# Nanobody design against a dioxygenase ferredoxin subunit

The target is the bacterial 3-phenylpropionate/cinnamic acid dioxygenase ferredoxin subunit.

Target sequence: MAWVRACGASEIKPGEAARIDADPPVAVFNVDGEFLATSDTCTHEESSLADGYVDGAQVECAWHFAKFCLRTGRALSLPATEDLTTYRVRVADDAVFVDI

Starting nanobody, numbered sequentially along the chain: QVQLQESGGGLVQAGGSLKLSCTASGLILSDADVGWFRQIARKKREFVASINQEDGRINYLDSVKGRFIISRDDAKNTLYLQMNSLKPEDTAVYYCAALLVEYYGGGVPTDLYWGQGTQVTVSS

Predicted starting complex, target first:
């Protein structure tokens, strides 16, 4: 695994997310100034979680509203039945890095 | 011991209707996200319908919207799926599912429970 520069820290506002072009894709979320990272592909459907609805440390998949915990990746509601992968994040030099 | 038991499956002509039931023991269905999934011809289980525990929001697979109706009878601890205008493509084993979410601690085992399934066969 290697640290990949995701974006500038100011490019993701609180409550927002950005998709990282990794394989598989990764999403980075700004949760009240804390950056969290998960797999970007909803385990229920192949929609992007970076395009989902963020509420605190949870995200709802845009298509069928499956909920996941951003800290643990755990599926929190149907239709999701599988958890997300989570990734370590650090902020350095005003940039967000993800350990992919 | 949690058990989910489906019933109501069977053989039906295309355009017909069936109503599936899922009765729970060892678990109160209103405390869980509950739903129906189906498995067609050795494919992965496909989501069909659910009722969200938190706010009661109902979701459907797009291809069944307007034809299937999920409901729950809390007094009987039973989940239903009314299936109307059935198509041969609806042929599958239908499974009841219940998801309990615990916030007690990290790394807990999954609280996802499945029934044993009931076969629905729609002839053309």
């Amino acid at each position: 695994m290697a640290w990949v520069r995701a974006c500038g820290a100011s490019e993701i506002k609180p409550g927002e997310a950005a998709r990282i072009d990794a394989d598989p894709p990764v999403a980075v979320f700004n949760v009240d100034g804390e950056f969290l990272a998960t797999s970007d592909t909803c385990t229920h459907e192949e929609s992007s979680l970076a395009d989902g609805y963020v509420d605190g440390a949870q995200v709802e998949c845009a298509w069928h509203f499956a909920k996941f915990c951003l800290r643990t990746g755990r599926a929190l509601s149907l239709p999701a039945t599988e958890d997300l992968t989570t990734y370590r994040v650090r902020v350095a030099d005003d940039a967000v890095f993800v350990d992919i | 011991q949690v058990q989910l038991q489906e019933s109501g499956g069977g053989l039906v002509q295309a355009g017909g209707s069936l109503k599936l039931s899922c009765t729970a023991s060892g678990l109160i269905l209103s405390d869980a996200d509950v739903g129906w999934f189906r498995q067609i011809a050795r494919k992965k289980r496909e989501f069909v319908a659910s009722i969200n525990q938190e706010d009661g929001r109902i979701n459907y697979l797009d291809s069944v919207k307007g034809r299937f109706i999920i409901s729950r009878d809390d007094a009987k601890n039973t989940l239903y799926l009314q299936m109307n205008s059935l198509k041969p493509e609806d042929t599958a084993v239908y499974y009841c599912a219940a998801l309990l979410v615990e916030y007690y601690g990290g790394g807990v085992p999954t609280d996802l429970y499945w029934g044993q399934g009931t076969q629905v066969t729609v002839s053309s």

All structures and outcomes here are computed predictions, not experimental measurements.

## Step 1: D33N/N52R/N59D/D111S

The starting nanobody is the first reference. Its D33, in CDR1, lies against target S77 and L78 and hydrogen-bonds to the L78 backbone. In CDR2, N52 grazes target S77 and N59 hydrogen-bonds to the backbone of target H64. D111, in CDR3, makes no lasting contact.

D33N/N52R/N59D/D111S is expected to strengthen the complex, and the variant becomes the reference. N33 hydrogen-bonds to the backbone of target L76. R52 rests on target K67 and S77 and forms a salt bridge with target E60, which binder R57 gives up. D59 only brushes target H64 and F65, and S111 stays free. No edit can be credited individually yet.

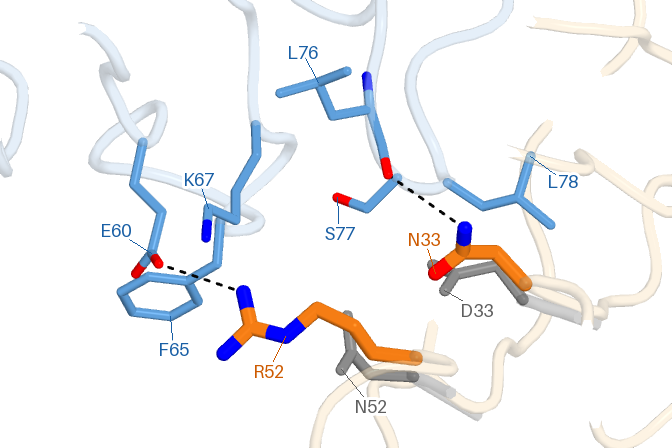
D33N and N52R near target E60, F65, K67 and L76 to L78, with old side chains gray, new ones orange and target residues blue. Only one of the repeated predictions is pictured each time, with dashes for its possible hydrogen bonds; the text counts only contacts that most of the models share.

## Step 2: R57I

R57, in CDR2, now simply leans on target F65.

The R57I variant is predicted to bind better and is carried forward. I57 keeps the contact, while binder D59 gains packing and a hydrogen bond with target H64. Binder R52 also sits close to the like charge of target K67. An arginine without its salt bridge probably suits an aromatic neighbor less well than a compact hydrophobic side chain does.

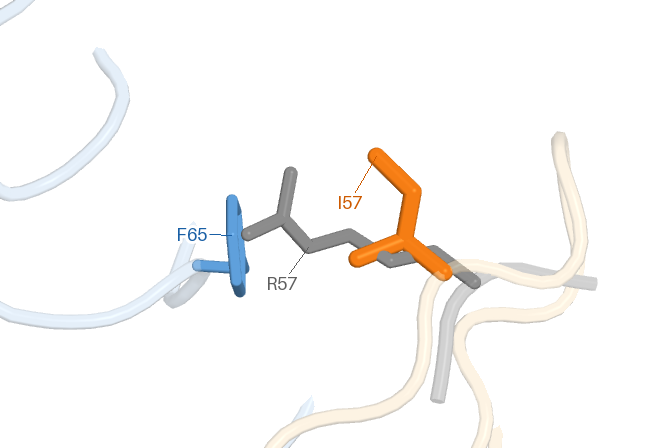
R57I beside target F65.

## Step 3: G35N/L99R/G107E/T110R

G35, in CDR1, grazes target L78. In CDR3, L99 packs against target L76, S77 and L78, while G107 lightly touches target T72 and R74, and T110 target R74 and A75.

Modelled binding is severely impaired, and the reference stands. No reliable pose emerges. Placing a charge where leucine met target leucines is a plausible cause, but the other edits may contribute.

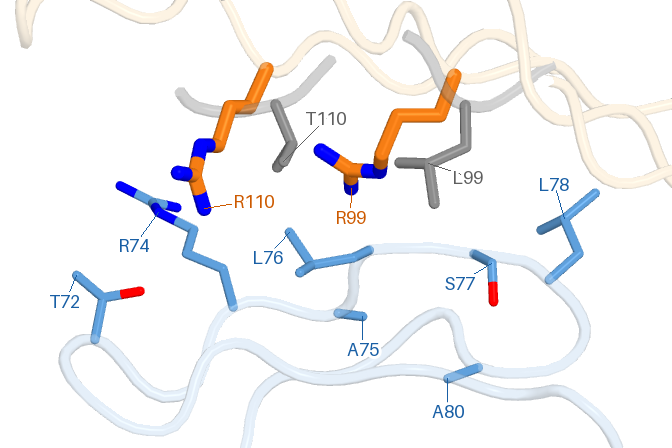
L99R and T110R overlaid on the reference pose, near target T72, R74 to L78 and A80.

## Step 4: N33D

Binder N33 contacts target S77 and hydrogen-bonds to the target L76 backbone.

N33D is expected to weaken the complex and is not kept. D33 returns to its original bond with the target L78 backbone. Binder R52 loses its packing on target K67, and binder D59 loses a bond to the target F65 backbone. A neutral amide, able to donate as well as accept hydrogen bonds, seems to suit this leucine-flanked loop better than a carboxylate.

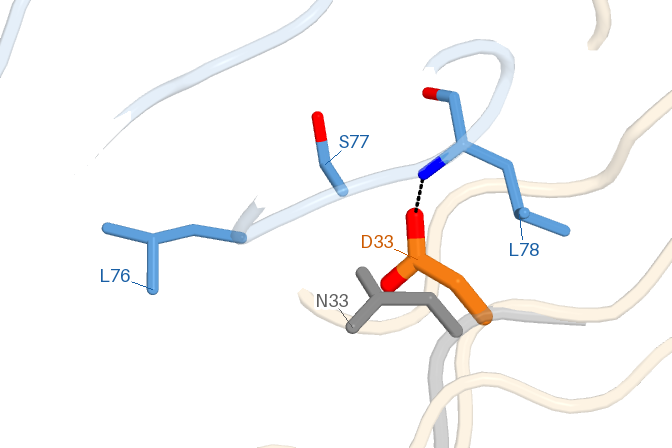
N33D beside target L76, S77 and L78.

## Step 5: S50D/T110I

S50, in CDR2, sits against target L78, and binder T110 skims target R74 and A75.

This variant is predicted to bind far worse and is discarded. D50 still meets target L78 and I110 packs on target R74, but binder N33 and D59 lose their bonds to the target backbone. A charge pressed against leucine is probably costly, although neither edit is isolated.

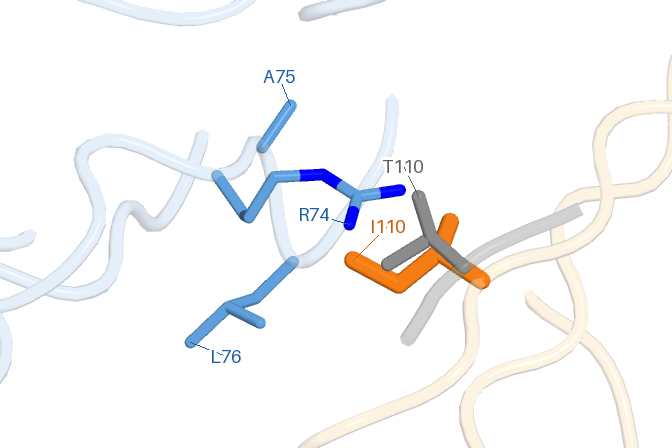
T110I near target R74, A75 and L76.

## Step 6: G35S/L99V/Y103N/L112I

Binder G35 and L99 both face target L78, with L99 also covering L76 and S77. In CDR3, Y103 brushes target Q58 and L76, and L112 rests on target T81.

The model indicates much poorer binding, so the reference is retained. The variant cannot be placed with confidence. Valine and isoleucine preserve hydrophobicity but branch closer to the backbone than leucine, so a change of shape may be part of the cost.

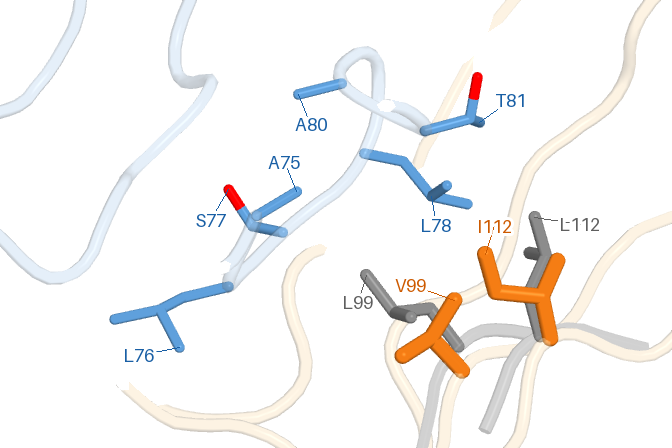
L99V and L112I overlaid on the reference pose, near target A75 to L78, A80 and T81.

## Step 7: R52V/I57Y/Y103H/L112I

Binder R52 pairs with target E60, bonds to the target F65 backbone and packs on target K67 and S77. Binder I57 contacts target F65, Y103 grazes target Q58 and L76, and L112 meets target T81.

These edits are expected to weaken the complex greatly and are dropped. No dependable pose is found. Valine can supply neither arginine's reach nor its charge, which makes R52V a likely contributor.

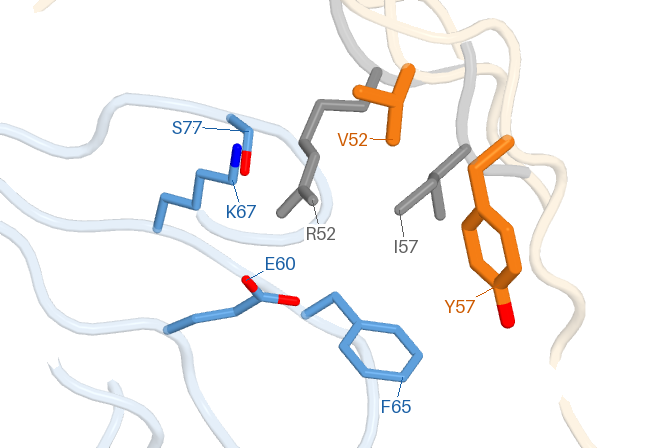
R52V and I57Y near target E60, F65, K67 and S77.

## Step 8: L99F/L112W

Binder L99 lies along target L76 to L78, and binder L112 against target T81.

The L99F/L112W variant is predicted to bind much worse, and the reference holds. Its placement is uncertain. Both edits replace leucine with a larger, rigid ring, perhaps more than the interface can accommodate.

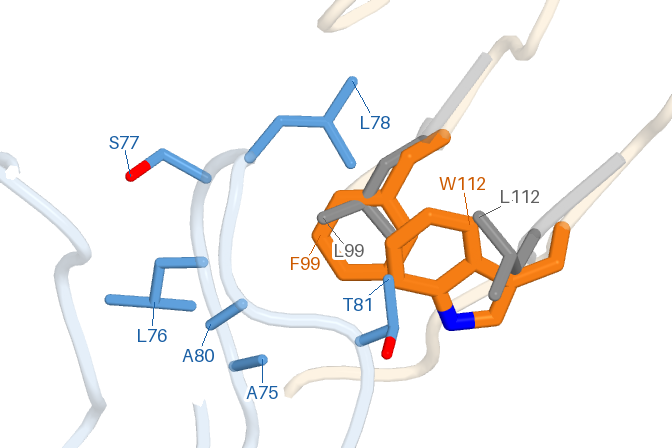
L99F and L112W near target A75 to L78, A80 and T81.

## Step 9: N33D/D59N

Binder N33 bonds to the target L76 backbone. Binder D59 packs on target H64 and F65, hydrogen-bonding to the histidine and to the F65 backbone.

Modelled binding is impaired, and neither edit is kept. D33 again bonds to the target L78 backbone, N59 bonds to the target H64 backbone, and binder I57 loses target F65. New contacts from binder E54 to target K67 and binder T110 to target R74 do not compensate. Because N33D is unfavorable alone, the effect of D59N remains unclear.

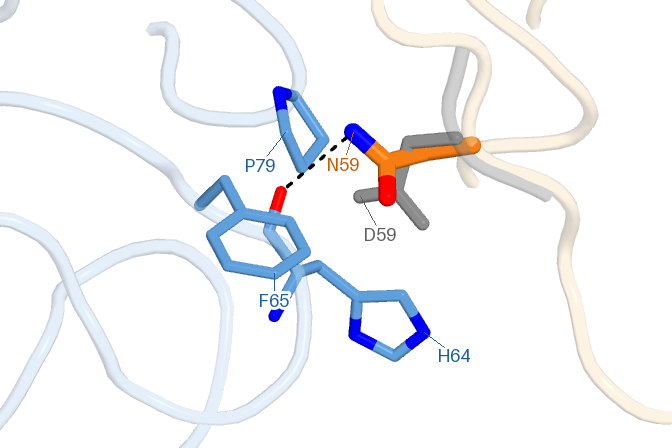
D59N near target H64, F65 and P79.

## Step 10: N33D/G107D

Binder N33 contacts target L76 and S77, while binder G107 sits at the fringe, by target T72 and R74.

N33D/G107D is expected to weaken the complex and is set aside. D107 only grazes target T72 and forms no salt bridge with target R74. Binder V108 gains target L76, but D33 switches to the target L78 backbone and binder D59 loses its bond to target F65. The resemblance to step 4 suggests that N33D could account for the result.

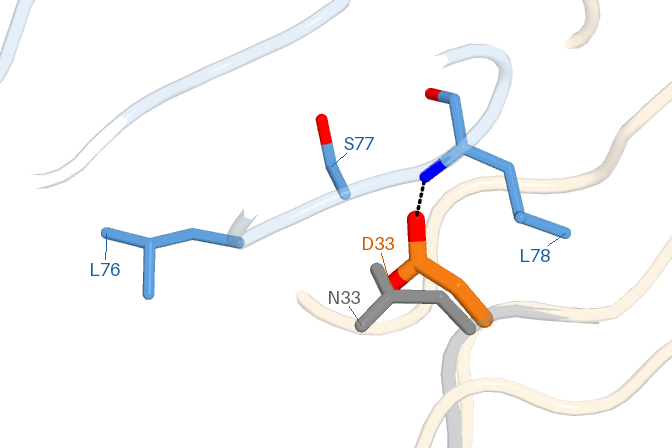
N33D beside target L76, S77 and L78.

## Step 11: T110K

Binder T110 makes only glancing contact with target R74 and A75.

The T110K variant is predicted to bind worse, so threonine stays. K110 forms a salt bridge with target D83, but binder L99 loses its packing on target L76. An exposed ion pair often yields little, and the nearby positive charge of target R74 may offset it.

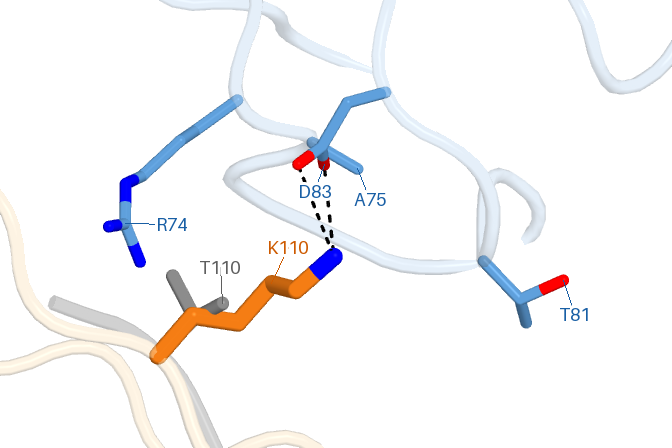
T110K near target R74, A75, T81 and D83.

## Step 12: Q53E

Q53, in CDR2, has no persistent contact with the target.

The model indicates essentially unaltered binding, and the reference remains. Neighboring binder E54 gains packing on target K67, but E53 itself engages nothing, which probably explains the indifference to its charge.

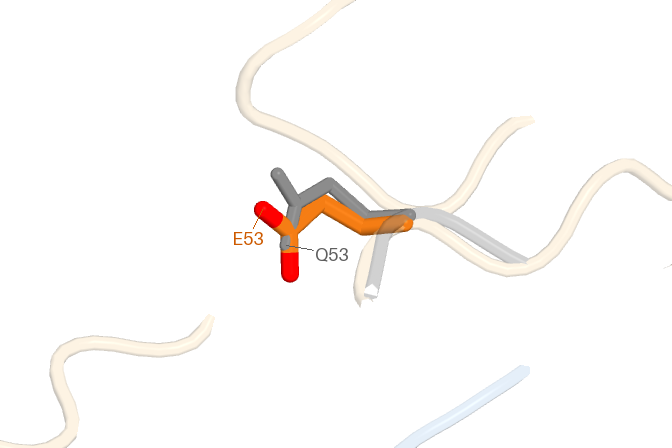
Q53E, with no target residue close enough to be drawn.

## Step 13: N33W/L112Y

Binder N33 bonds to the target L76 backbone beside S77, and binder L112 packs on target T81.

N33W/L112Y is expected to weaken the complex sharply and is not adopted. No convincing pose results. Tryptophan removes the small amide at position 33, and either ring could crowd the target surface.

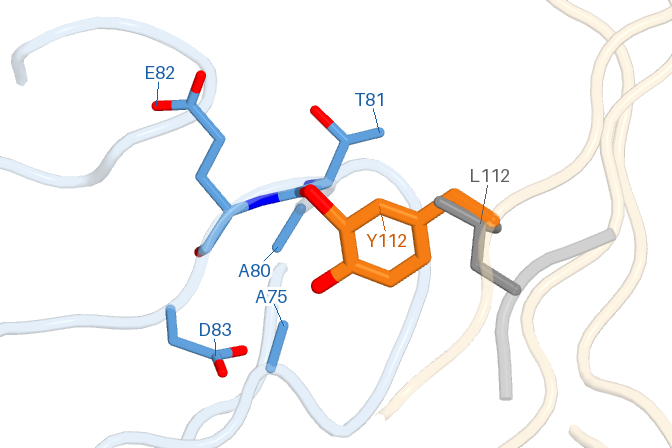
L112Y near target A75 and A80 to D83.

## Step 14: I28T

I28, in CDR1, makes no stable target contact.

The I28T variant is predicted to bind about the same, and the reference keeps isoleucine. T28 also stays clear of the target, so its added polarity presumably matters little to the interface.

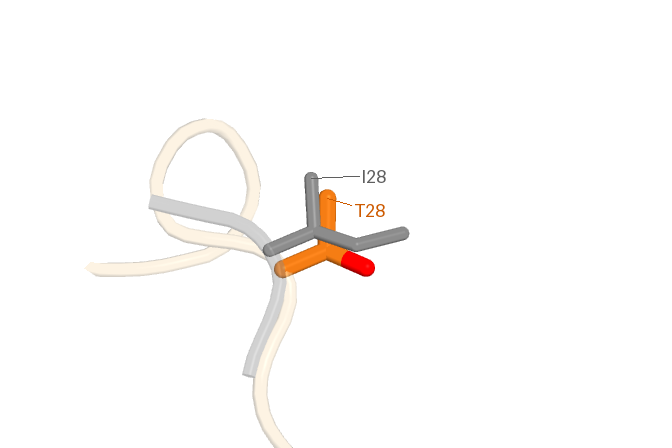
I28T, with no target residue within drawing range.

## Step 15: L99F

Binder L99 fits against target L76, S77 and L78.

Modelled binding is strongly impaired, and leucine is retained. F99 keeps those contacts and adds target A75, while binder N33 gains target L78 and binder T110 bonds to target R74. These gains do not explain the loss. The ring may simply fit poorly, and this edit alone could account for the outcome of step 8.

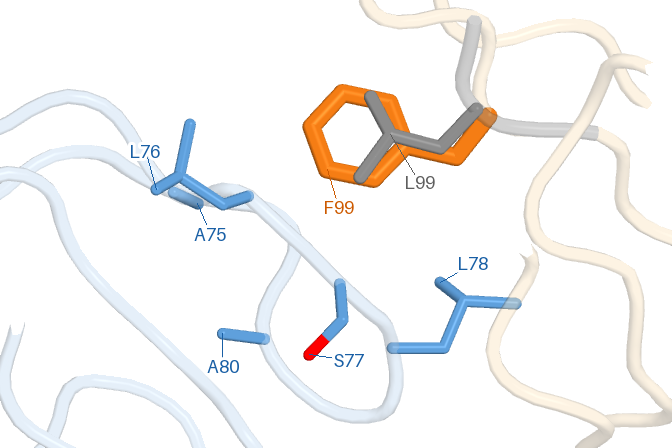
L99F against target A75 to L78 and A80.

## Step 16: S50D/R52K/I57S/D59K

In the binder's CDR2, S50 meets target L78, R52 pairs with target E60, I57 packs on target F65, and D59 bonds to target H64 and F65.

Together these edits are expected to weaken the complex severely, and none is kept. The model settles on no trustworthy pose. The variant puts a charge beside leucine, shortens the E60 partner, removes a hydrophobic side chain and reverses the charge next to H64. Their shares cannot be separated.

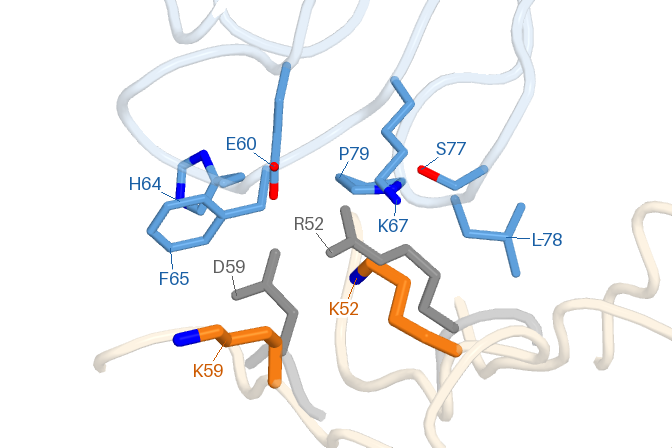
R52K and D59K near target E60, H64, F65, K67 and S77 to P79.

## Step 17: P109Y/T110N

In CDR3, P109 has no lasting target contact, and T110 brushes target R74 and A75.

The P109Y/T110N variant is predicted to bind better and becomes the reference. N110 packs on target R74 and hydrogen-bonds to target D83 and the target A75 backbone. Y109 remains out of contact, but binder V108 now rests on target C69, T72 and R74. The amide may reach D83 without lysine's charge penalty, and removing proline may let the loop settle. Either edit, or both, could be responsible.

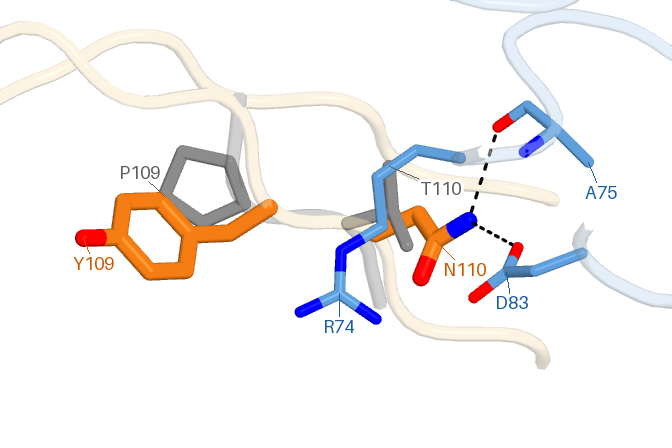
T110N and P109Y near target R74, A75 and D83.

## The best design

The step 17 variant is the best overall. It carries D33N/N52R/R57I/N59D/P109Y/T110N/D111S, has a confidently modelled interface and is predicted to bind far better than the starting nanobody.

Final sequence: QVQLQESGGGLVQAGGSLKLSCTASGLILSDANVGWFRQIARKKREFVASIRQEDGIIDYLDSVKGRFIISRDDAKNTLYLQMNSLKPEDTAVYYCAALLVEYYGGGVYNSLYWGQGTQVTVSS

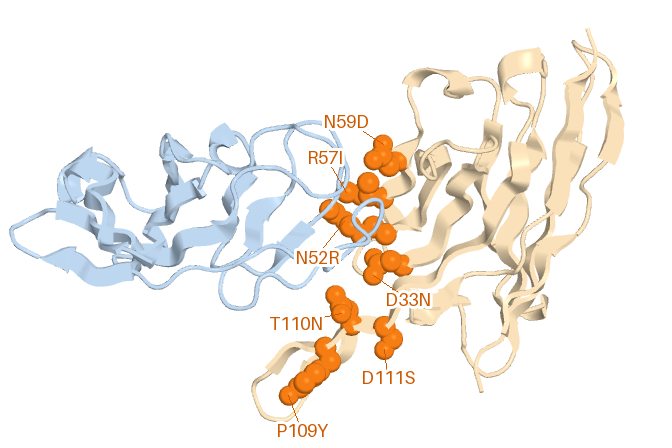
The whole final complex, with the target pale blue, the binder pale orange and side chains that differ from the start as orange spheres.

## What this target wants from a binder

The predictions favor close, mostly hydrophobic packing on the target loop from A75 to T81. Binder L99 is central, supported by V101, L112, the small S50 and framework residues F37, F47 and W114. At binder position 33, a neutral amide that bonds to the target backbone is preferred to aspartate.

Around this core, the best model pairs binder R52 with target E60 and binder E54 with target K67. Hydrophobic I57 covers target F65, and D59 hydrogen-bonds to target H64 and the F65 backbone. In CDR3, V108 provides packing and N110 links target A75 and D83. Of the retained edits, only D33N and R57I have support from single-edit comparisons.

The predictions disfavor phenylalanine at binder position 99 and lysine at 110, even though each makes new contacts. Combined edits also argue, less directly, against a charge at 50, replacing R52, L99 or L112, and a large ring at 33. The edits tried at binder positions 28 and 53, away from the interface, make little predicted difference.